# Shaping a minibinder for NusB, swap by swap

The target is transcription antitermination protein NusB from a Gammaproteobacteria bacterium.

Target sequence: MTSPRNRARRLALQALYQWIMSENDPREIAKQLREDAGGRIDLDYFDRLFPAISESRSELQQHLEPVLDGRRLDPVEQAVIWLGTFELAGQPDVPYRVVIDESVELAKVFGATDSYKYVNAVLDKLAPRLRGDEAAAG

Starting binder sequence: MKSELELEYEKYLKIEEKYTLLQMKSKVSKSIDKRIPEIIKKLQAKLDELEDLIEEERKERKAKGEPQ

The two are predicted to dock like this:
Amino acid sequence: MTSPRNRARRLALQALYQWIMSENDPREIAKQLREDAGGRIDLDYFDRLFPAISESRSELQQHLEPVLDGRRLDPVEQAVIWLGTFELAGQPDVPYRVVIDESVELAKVFGATDSYKYVNAVLDKLAPRLRGDEAAAG
Amino acid sequence: MKSELELEYEKYLKIEEKYTLLQMKSKVSKSIDKRIPEIIKKLQAKLDELEDLIEEERKERKAKGEPQ
Repeated sequence: MTSPRNRARRLALQALYQWIMSENDPREIAKQLREDAGGRIDLDYFDRLFPAISESRSELQQHLEPVLDGRRLDPVEQAVIWLGTFELAGQPDVPYRVVIDESVELAKVFGATDSYKYVNAVLDKLAPRLRGDEAAAG
Repeated sequence: MKSELELEYEKYLKIEEKYTLLQMKSKVSKSIDKRIPEIIKKLQAKLDELEDLIEEERKERKAKGEPQ
């Protein structure tokens, strides 16, 4: 079953996709998605994800530059990778393996056929850079 | 071993995921069908109902000493 926190990740992916593909205001995107959302979603966790990501583009790109290979990302790949990067960098209470596993699942559900492989490769390379102590302990 | 309720949950989840992906693509293309958000809300309500039934089923199995 999909947890309320995982449903929040799915909602954040939807917000990111809209933002990447449009010039719409991130605050209005978040407002609309909250109003349309049903079910048991951890909206407090959603609020910690999408708004912060929308204000952190430069920082996320800096984290990703050493681990990307210059391949053009499709919008779903970009959204998933930005979400996973933000969780690795800014949500230390979430174990890095959980971040990677849930990001791969998002790519399987919403992305192109093989996008999850690229998402996994990128986030596997990024995790030691951002979570070195956790990766060394484990 | 998945119960009949857990299998039904997986079926509705896959349908909900397909409609969610359709809505994502339609909002970007500005192709708007007002029925899609209503369908998604009904699917999400059904998923919540099935979650409650699955949790009750698991509590009954635990009380009887059966596997989860």

Every structure and outcome here is a computed prediction, untested by experiment.

## Round 1: K25L

Binder K25, in the first helix, only grazes target Y17. Is the K25L variant predicted to bind the target worse?

Prediction: Yes, worse.

Leucine gets no more purchase on Y17 than lysine does, and binder E17 loses its packing and salt bridge with target R10. The cost may therefore be indirect. The starting design remains the parent sequence, the best so far and the basis for the next swap.

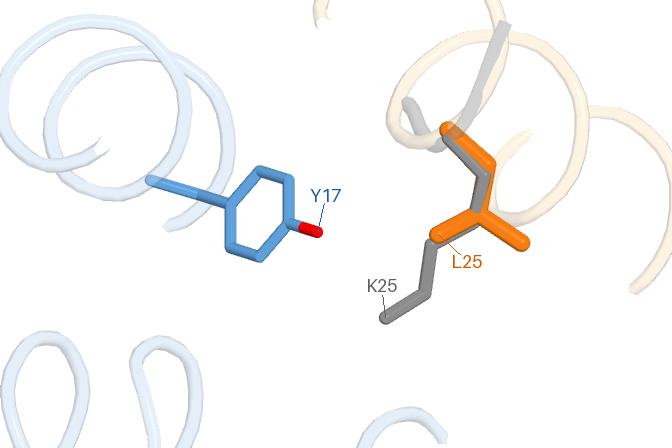
K25L beside target Y17, with the old side chain in gray, the new one in orange and the target in blue. Only one of the repeated predictions is pictured each time, with dashes for its possible hydrogen bonds; some don't hold up in repeat predictions, and the text doesn't count them.

## Round 2: L21A

Binder L21, also in the first helix, rests against target F110. Does trimming it with L21A help predicted binding, hurt it, or leave it neutral?

Prediction: Neutral.

Alanine still reaches F110. Binder T20 picks up target R10 and binder K25 hydrogen-bonds to the F110 backbone, perhaps offsetting binder E17 again losing hold of R10. With no clear gain, the parent sequence keeps leucine.

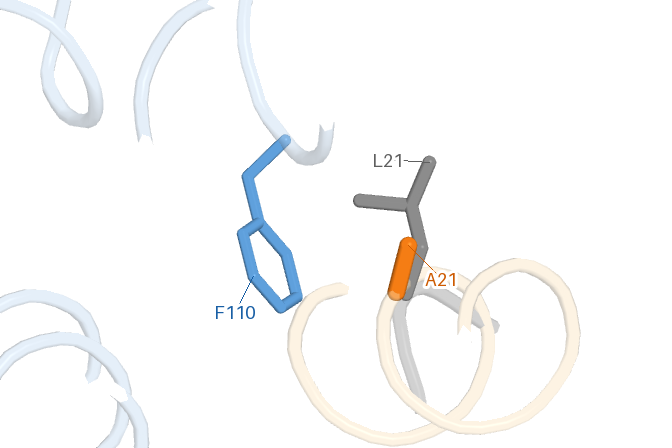
L21A next to target F110.

## Round 3: L47W

In the binder's second helix, L47 makes glancing contact with target R7. Is L47W a gain, a loss, or neutral for modelled binding?

Prediction: A large loss.

The variant cannot be placed on the target with confidence, so there are no new contacts to read. Tryptophan's bulky rings may not fit where leucine does. The swap is dropped.

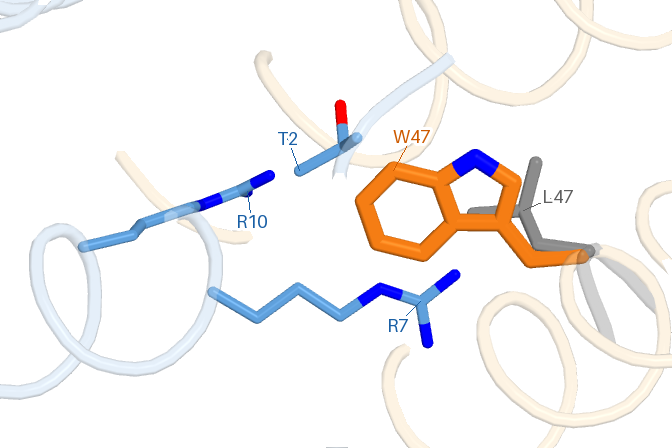
L47W with target T2, R7 and R10.

## Round 4: M24V and E51Q

Binder M24, in the first helix, nestles against target Q14, Y17 and F110. Binder E51, in the second, touches target M1 and forms salt bridges with R7 and R40. Should M24V with E51Q be considered a predicted gain of binding?

Prediction: No, it loses binding.

The shorter valine keeps Q14 and Y17 but misses F110, while uncharged glutamine keeps M1 but gives up the salt bridges. Binder K27 newly meets target Q18. Either swap could explain the decline, and neither is kept.

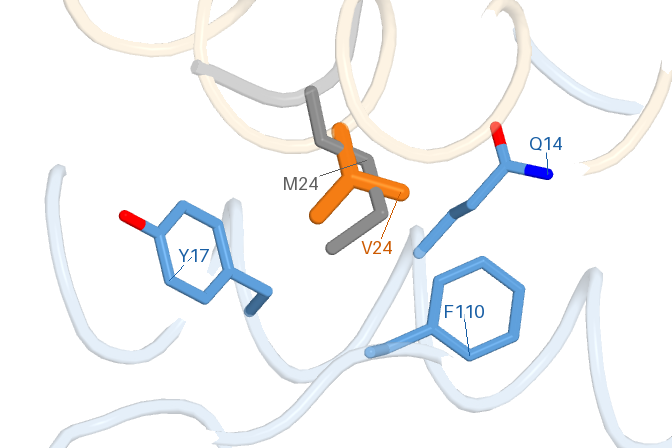
M24V among target Q14, Y17 and F110.

## Round 5: M24R

This time binder M24 changes alone, trading the methionine that lies against target Q14, Y17 and F110 for arginine. Is M24R expected to bind worse?

Prediction: Yes, far worse.

No reliable bound arrangement emerges. The likely trouble is that a largely aromatic patch offers a charged group little in return for shedding its water. Methionine stays.

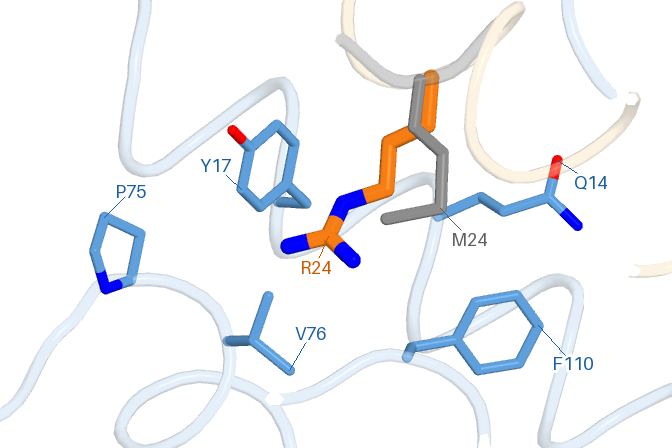
M24R overlaid on the parent's pose, with target Q14, Y17, P75, V76 and F110.

## Round 6: T20S and K25N

In the binder's first helix, T20 sits against target Q14 and F110, and K25 brushes target Y17. Do T20S and K25N together help, hurt, or make no difference to predicted binding?

Prediction: They hurt.

Serine, lacking threonine's methyl group, holds F110 but loses Q14, and asparagine still only skims Y17. Binder K27 gains target Q18, while binder E17 parts from target R10. Thinner packing at position 20 may contribute, though the swaps cannot be judged separately. Both are discarded.

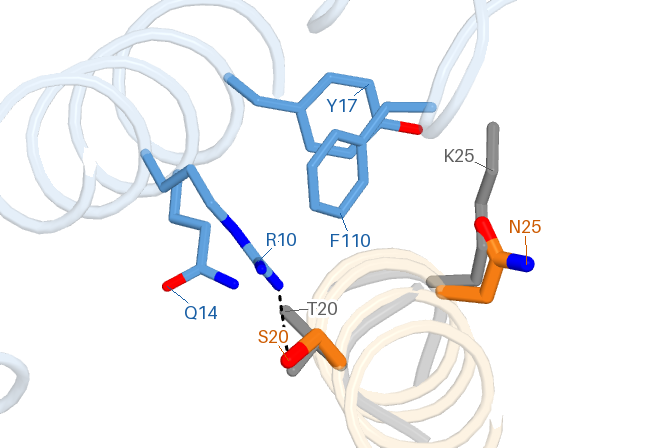
T20S and K25N with target R10, Q14, Y17 and F110.

## Round 7: Y9R

Binder Y9, early in the first helix, leans on target M1 and hydrogen-bonds to the backbone of target T2. Does Y9R count as a gain, a loss, or neutral for computed binding?

Prediction: A large loss.

The complex is too uncertain to assign contacts. Arginine can donate hydrogen bonds, but it probably cannot replace the ring against the target's N-terminus, and nearby target arginines may repel it. Tyrosine is retained.

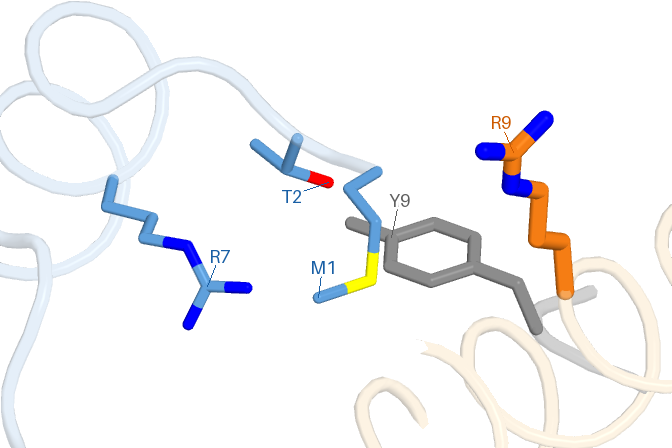
Y9R near target M1, T2 and R7.

## Round 8: L13F

A turn further along the binder's helix, L13 lightly touches target T2 and R10. Should L13F be expected to gain binding?

Prediction: No, it loses a great deal.

This variant has no dependable placement either. Both side chains are hydrophobic, which suggests a problem of size or shape: light contact need not mean there is room for a rigid ring. Leucine stays.

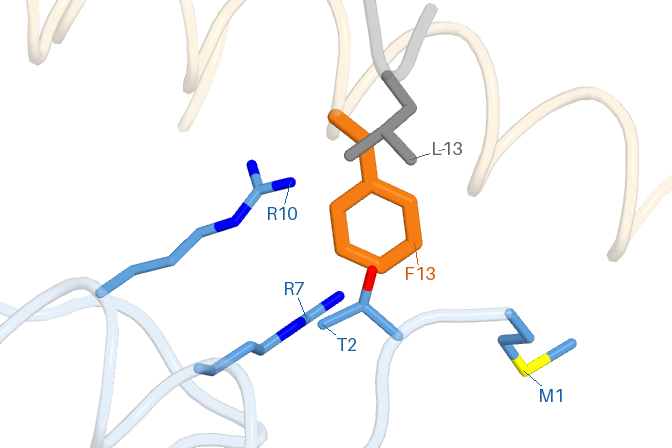
L13F with target M1, T2, R7 and R10.

## Round 9: M24D

M24D puts a short, acidic side chain where the binder's methionine meets target Q14, Y17 and F110. Is this variant predicted to bind worse?

Prediction: Yes, far worse.

As with arginine, no trustworthy complex forms, and the swap is rejected. Since both charges fare badly, the patch probably favors a nonpolar side chain. Valine's missing F110 contact in round 4 hints that reach matters too.

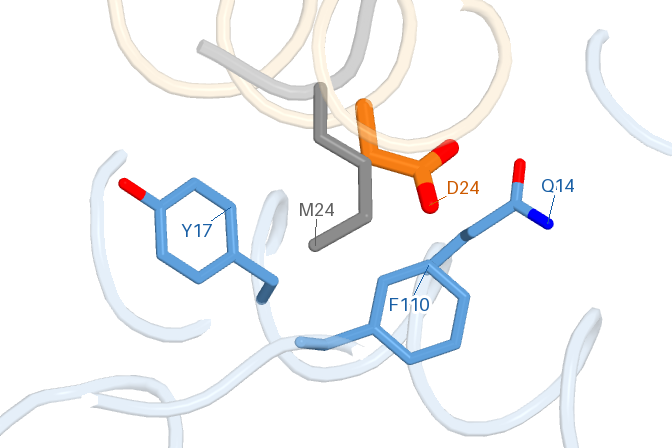
M24D overlaid on the parent's pose, with target Q14, Y17 and F110.

## Round 10: T20H and E55Y

Binder T20 contacts target Q14 and F110, while binder E55, in the second helix, just reaches target M1. How do T20H and E55Y rate for modelled binding: helpful, harmful, or neutral?

Prediction: Harmful.

Histidine keeps threonine's partners and adds a hydrogen bond to Q14, and binder K27 gains target Q18. The tyrosine finds no lasting contact. These contacts do not explain the decline or show which swap causes it. The pair is set aside.

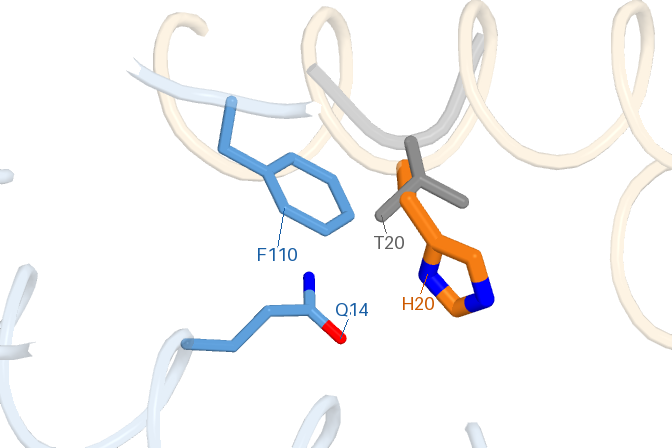
T20H beside target Q14 and F110.

## Round 11: K27S

At the end of the binder's first helix, K27 forms a salt bridge with target D36. Is K27S a gain, a loss, or neutral for predicted binding?

Prediction: Gain.

Serine gives up the bridge and settles against target Q18. Binder Q23 gains a hydrogen bond to target Q14, though binder E17 loses its packing against target R10. An exposed salt bridge is often worth little, and a smaller residue may let the helix seat better. K27S joins the parent sequence.

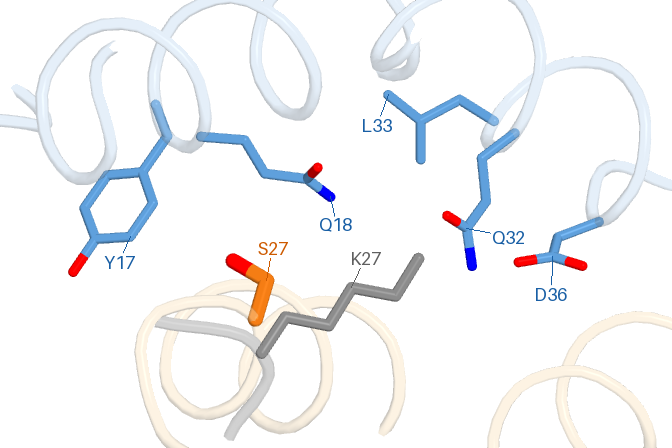
K27S with target Y17, Q18, Q32, L33 and D36.

## Round 12: E16W

In the updated parent sequence, first-helix E16 makes a salt bridge with target R10. Should E16W be considered a gain in computed binding?

Prediction: No, it loses binding.

Tryptophan lies against R10, as binder E17 now does, but position 16's salt bridge is gone and binder K41 loses touch with target A37. The added packing seems a poor trade for the charge pair, so glutamate stays.

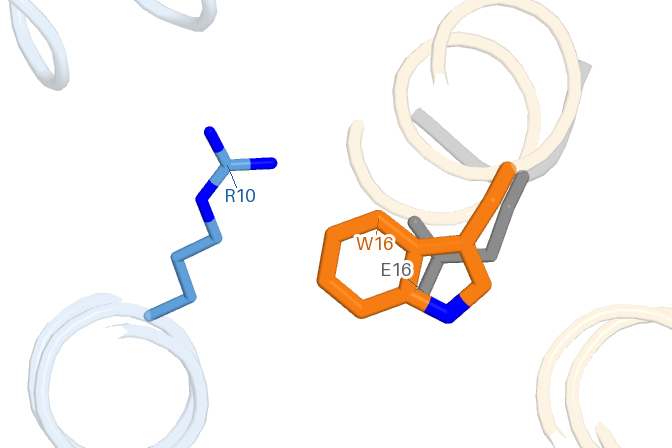
E16W next to target R10.

## Round 13: T20I

Binder T20, against target Q14 and F110, now becomes isoleucine, which is similarly branched but has no hydroxyl. Is T20I expected to bind worse?

Prediction: No, better.

Isoleucine touches the same target residues. At target R10, binder E17 regains its packing while binder E16 loses its salt bridge. More nonpolar surface against F110 probably explains the gain, which fits the poorer results of the pairs containing polar serine or histidine here. T20I is carried forward.

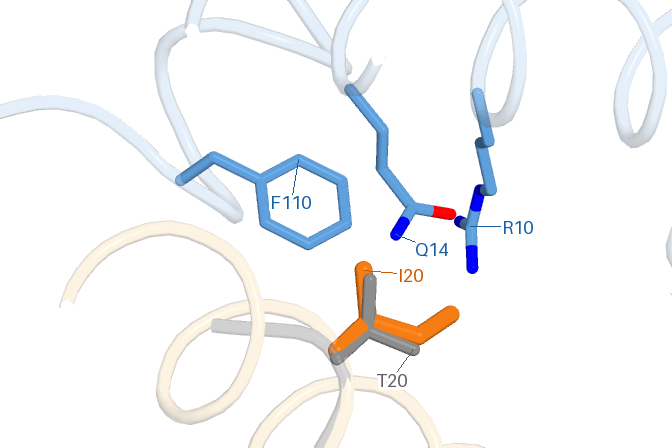
T20I with target R10, Q14 and F110.

## Round 14: E17R and D48Y

Binder E17, in the first helix, touches target V109 and R10, forming a salt bridge with the latter. Binder D48, in the second, pairs with the charge of target R7 and rests on G39 and R40. Do E17R and D48Y help predicted binding, hurt it, or leave it neutral?

Prediction: They help.

Arginine keeps V109 and forms a salt bridge with target E105. Target R10 now pairs with binder E16 and touches binder I20. Tyrosine gives up aspartate's bridge but lies across R7, G39 and R40, hydrogen-bonding to the G39 backbone and, through its own backbone, to R40. Binder Q44 no longer rests on target G38.

Better charge matching, fuller coverage of the target loop, or both could be responsible. The swaps enter the parent sequence together.

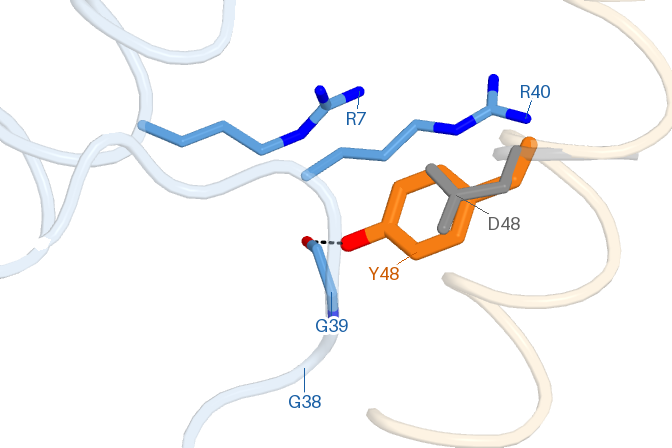
D48Y with target R7, G38, G39 and R40.

## Round 15: K34Y and E55L

Binder K34, in the loop between the helices, has no stable target contact, while binder E55 now rests against target M1. Is K34Y with E55L a gain, a loss, or neutral for modelled binding?

Prediction: Neutral.

Tyrosine finds no partner, leucine takes over the M1 contact, and binder K41 slips off target D36. Neither swap appears to add anything to the interface, and neither is adopted.

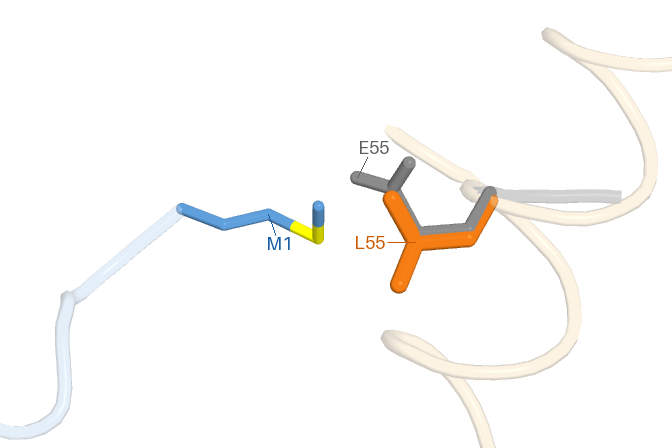
E55L beside target M1.

## Round 16: A63K

Binder A63 lies late in the second helix, with no persistent contact to the target. Should A63K be counted as a predicted gain of binding?

Prediction: No, binding is neutral.

Lysine also stays clear of the target, which probably explains the indifference. Binder K41 again leaves target D36 at no apparent cost. The parent sequence is unchanged.

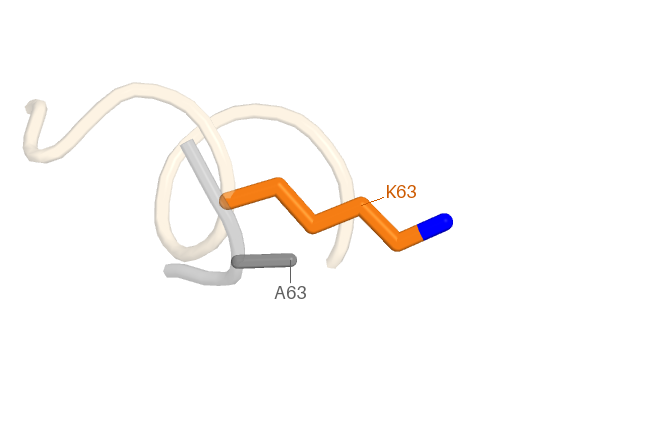
A63K, with no target residue near enough to draw.

## Round 17: E55L

E55L now comes alone, replacing the binder glutamate that touches target M1. Is this variant expected to bind worse?

Prediction: No, about equally.

Leucine keeps the M1 contact and the other contacts hold. This suggests that M1 needs only some carbon surface from this position, which either side chain supplies. Glutamate remains.

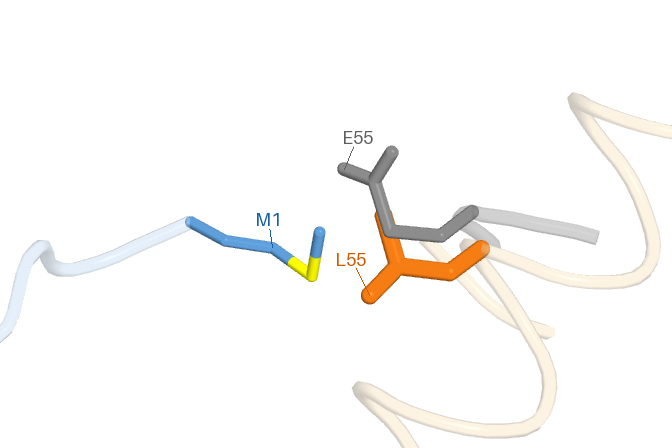
The single swap E55L next to target M1.

## Round 18: E16D and P37D

Binder E16 forms a salt bridge with target R10, and binder P37, early in the second helix, grazes target D36. Do E16D and P37D help, hurt, or make no difference to computed binding?

Prediction: They hurt badly.

Binder D16 preserves the bridge, while D37 has no steady partner. Elsewhere, binder M24, K41 and E55 lose target F110, D36 and M1, respectively. Binder S27 gains a hydrogen bond to target Q18, and binder V28 meets target Y17.

The shorter acid may pull the binder out of position, or replacing proline may alter the helix and repel target D36. The causes cannot be separated, and both swaps are dropped.

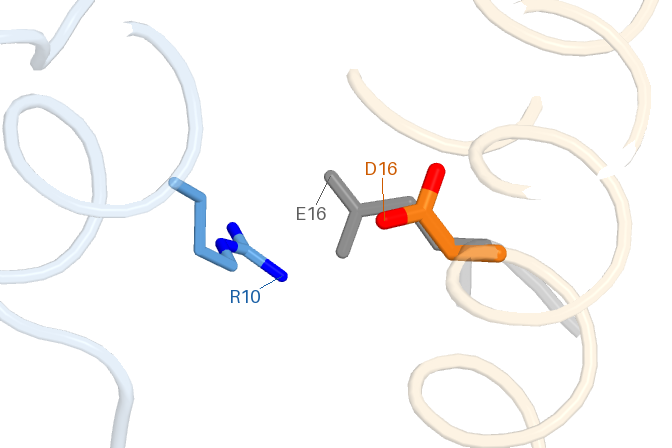
E16D beside target R10.

## Round 19: L7K and A63K

Neither binder L7, in the first helix, nor binder A63, in the second, consistently touches the target. Is L7K with A63K a gain, a loss, or neutral for predicted binding?

Prediction: Neutral.

Neither lysine engages the target, and only binder K41's contact with target D36 disappears. Extra positive charge seems tolerated away from the interface, but the pair is not carried forward.

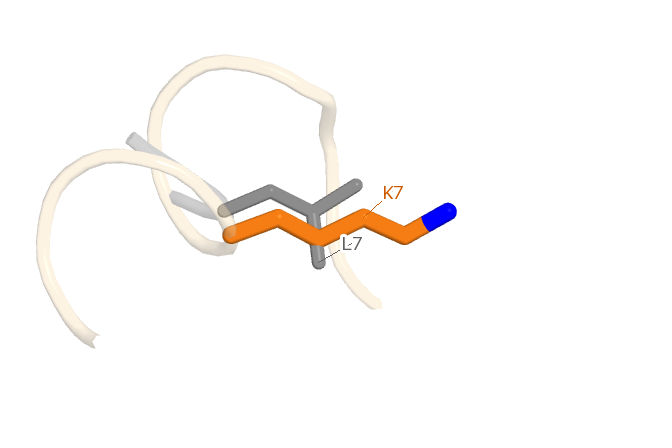
L7K, with no target residue near enough to draw.

## The resulting design

The best design overall comes from round 14 and carries E17R, T20I, K27S and D48Y. It is predicted to bind far better than the start, with a confidently modelled interface.

Final binder sequence: MKSELELEYEKYLKIERKYILLQMKSSVSKSIDKRIPEIIKKLQAKLYELEDLIEEERKERKAKGEPQ

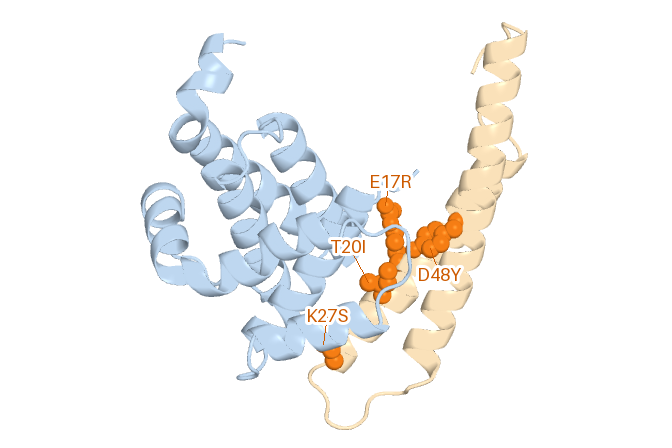
The whole final complex, with the target in pale blue, the binder in pale orange and side chains that differ from the start as orange spheres.

## What NusB wants from a binder

The predictions favor nonpolar side chains against the target's Q14, Y17 and F110 patch: isoleucine at binder position 20 and methionine at 24, with leucine or alanine acceptable at 21. Nearby, a small serine at 27 suits target Q18, and binder Q23 hydrogen-bonds to target Q14.

Around that patch, they favor matched charges and well-placed tyrosines. Binder E16 pairs with target R10, binder E51 with target R7 and R40, and binder D52 with R40, while binder Y9 holds the target's N-terminus. Binder R17, facing target E105, and binder Y48, covering the target's G39 and R40 loop, are favored as a pair.

The predictions argue against a charge at binder position 24, arginine at 9, leucine at 25, and bulky aromatics at 13, 16 or 47. They also disfavor E16D combined with P37D. The swaps tried at 7, 34, 55 and 63 offer no predicted gain.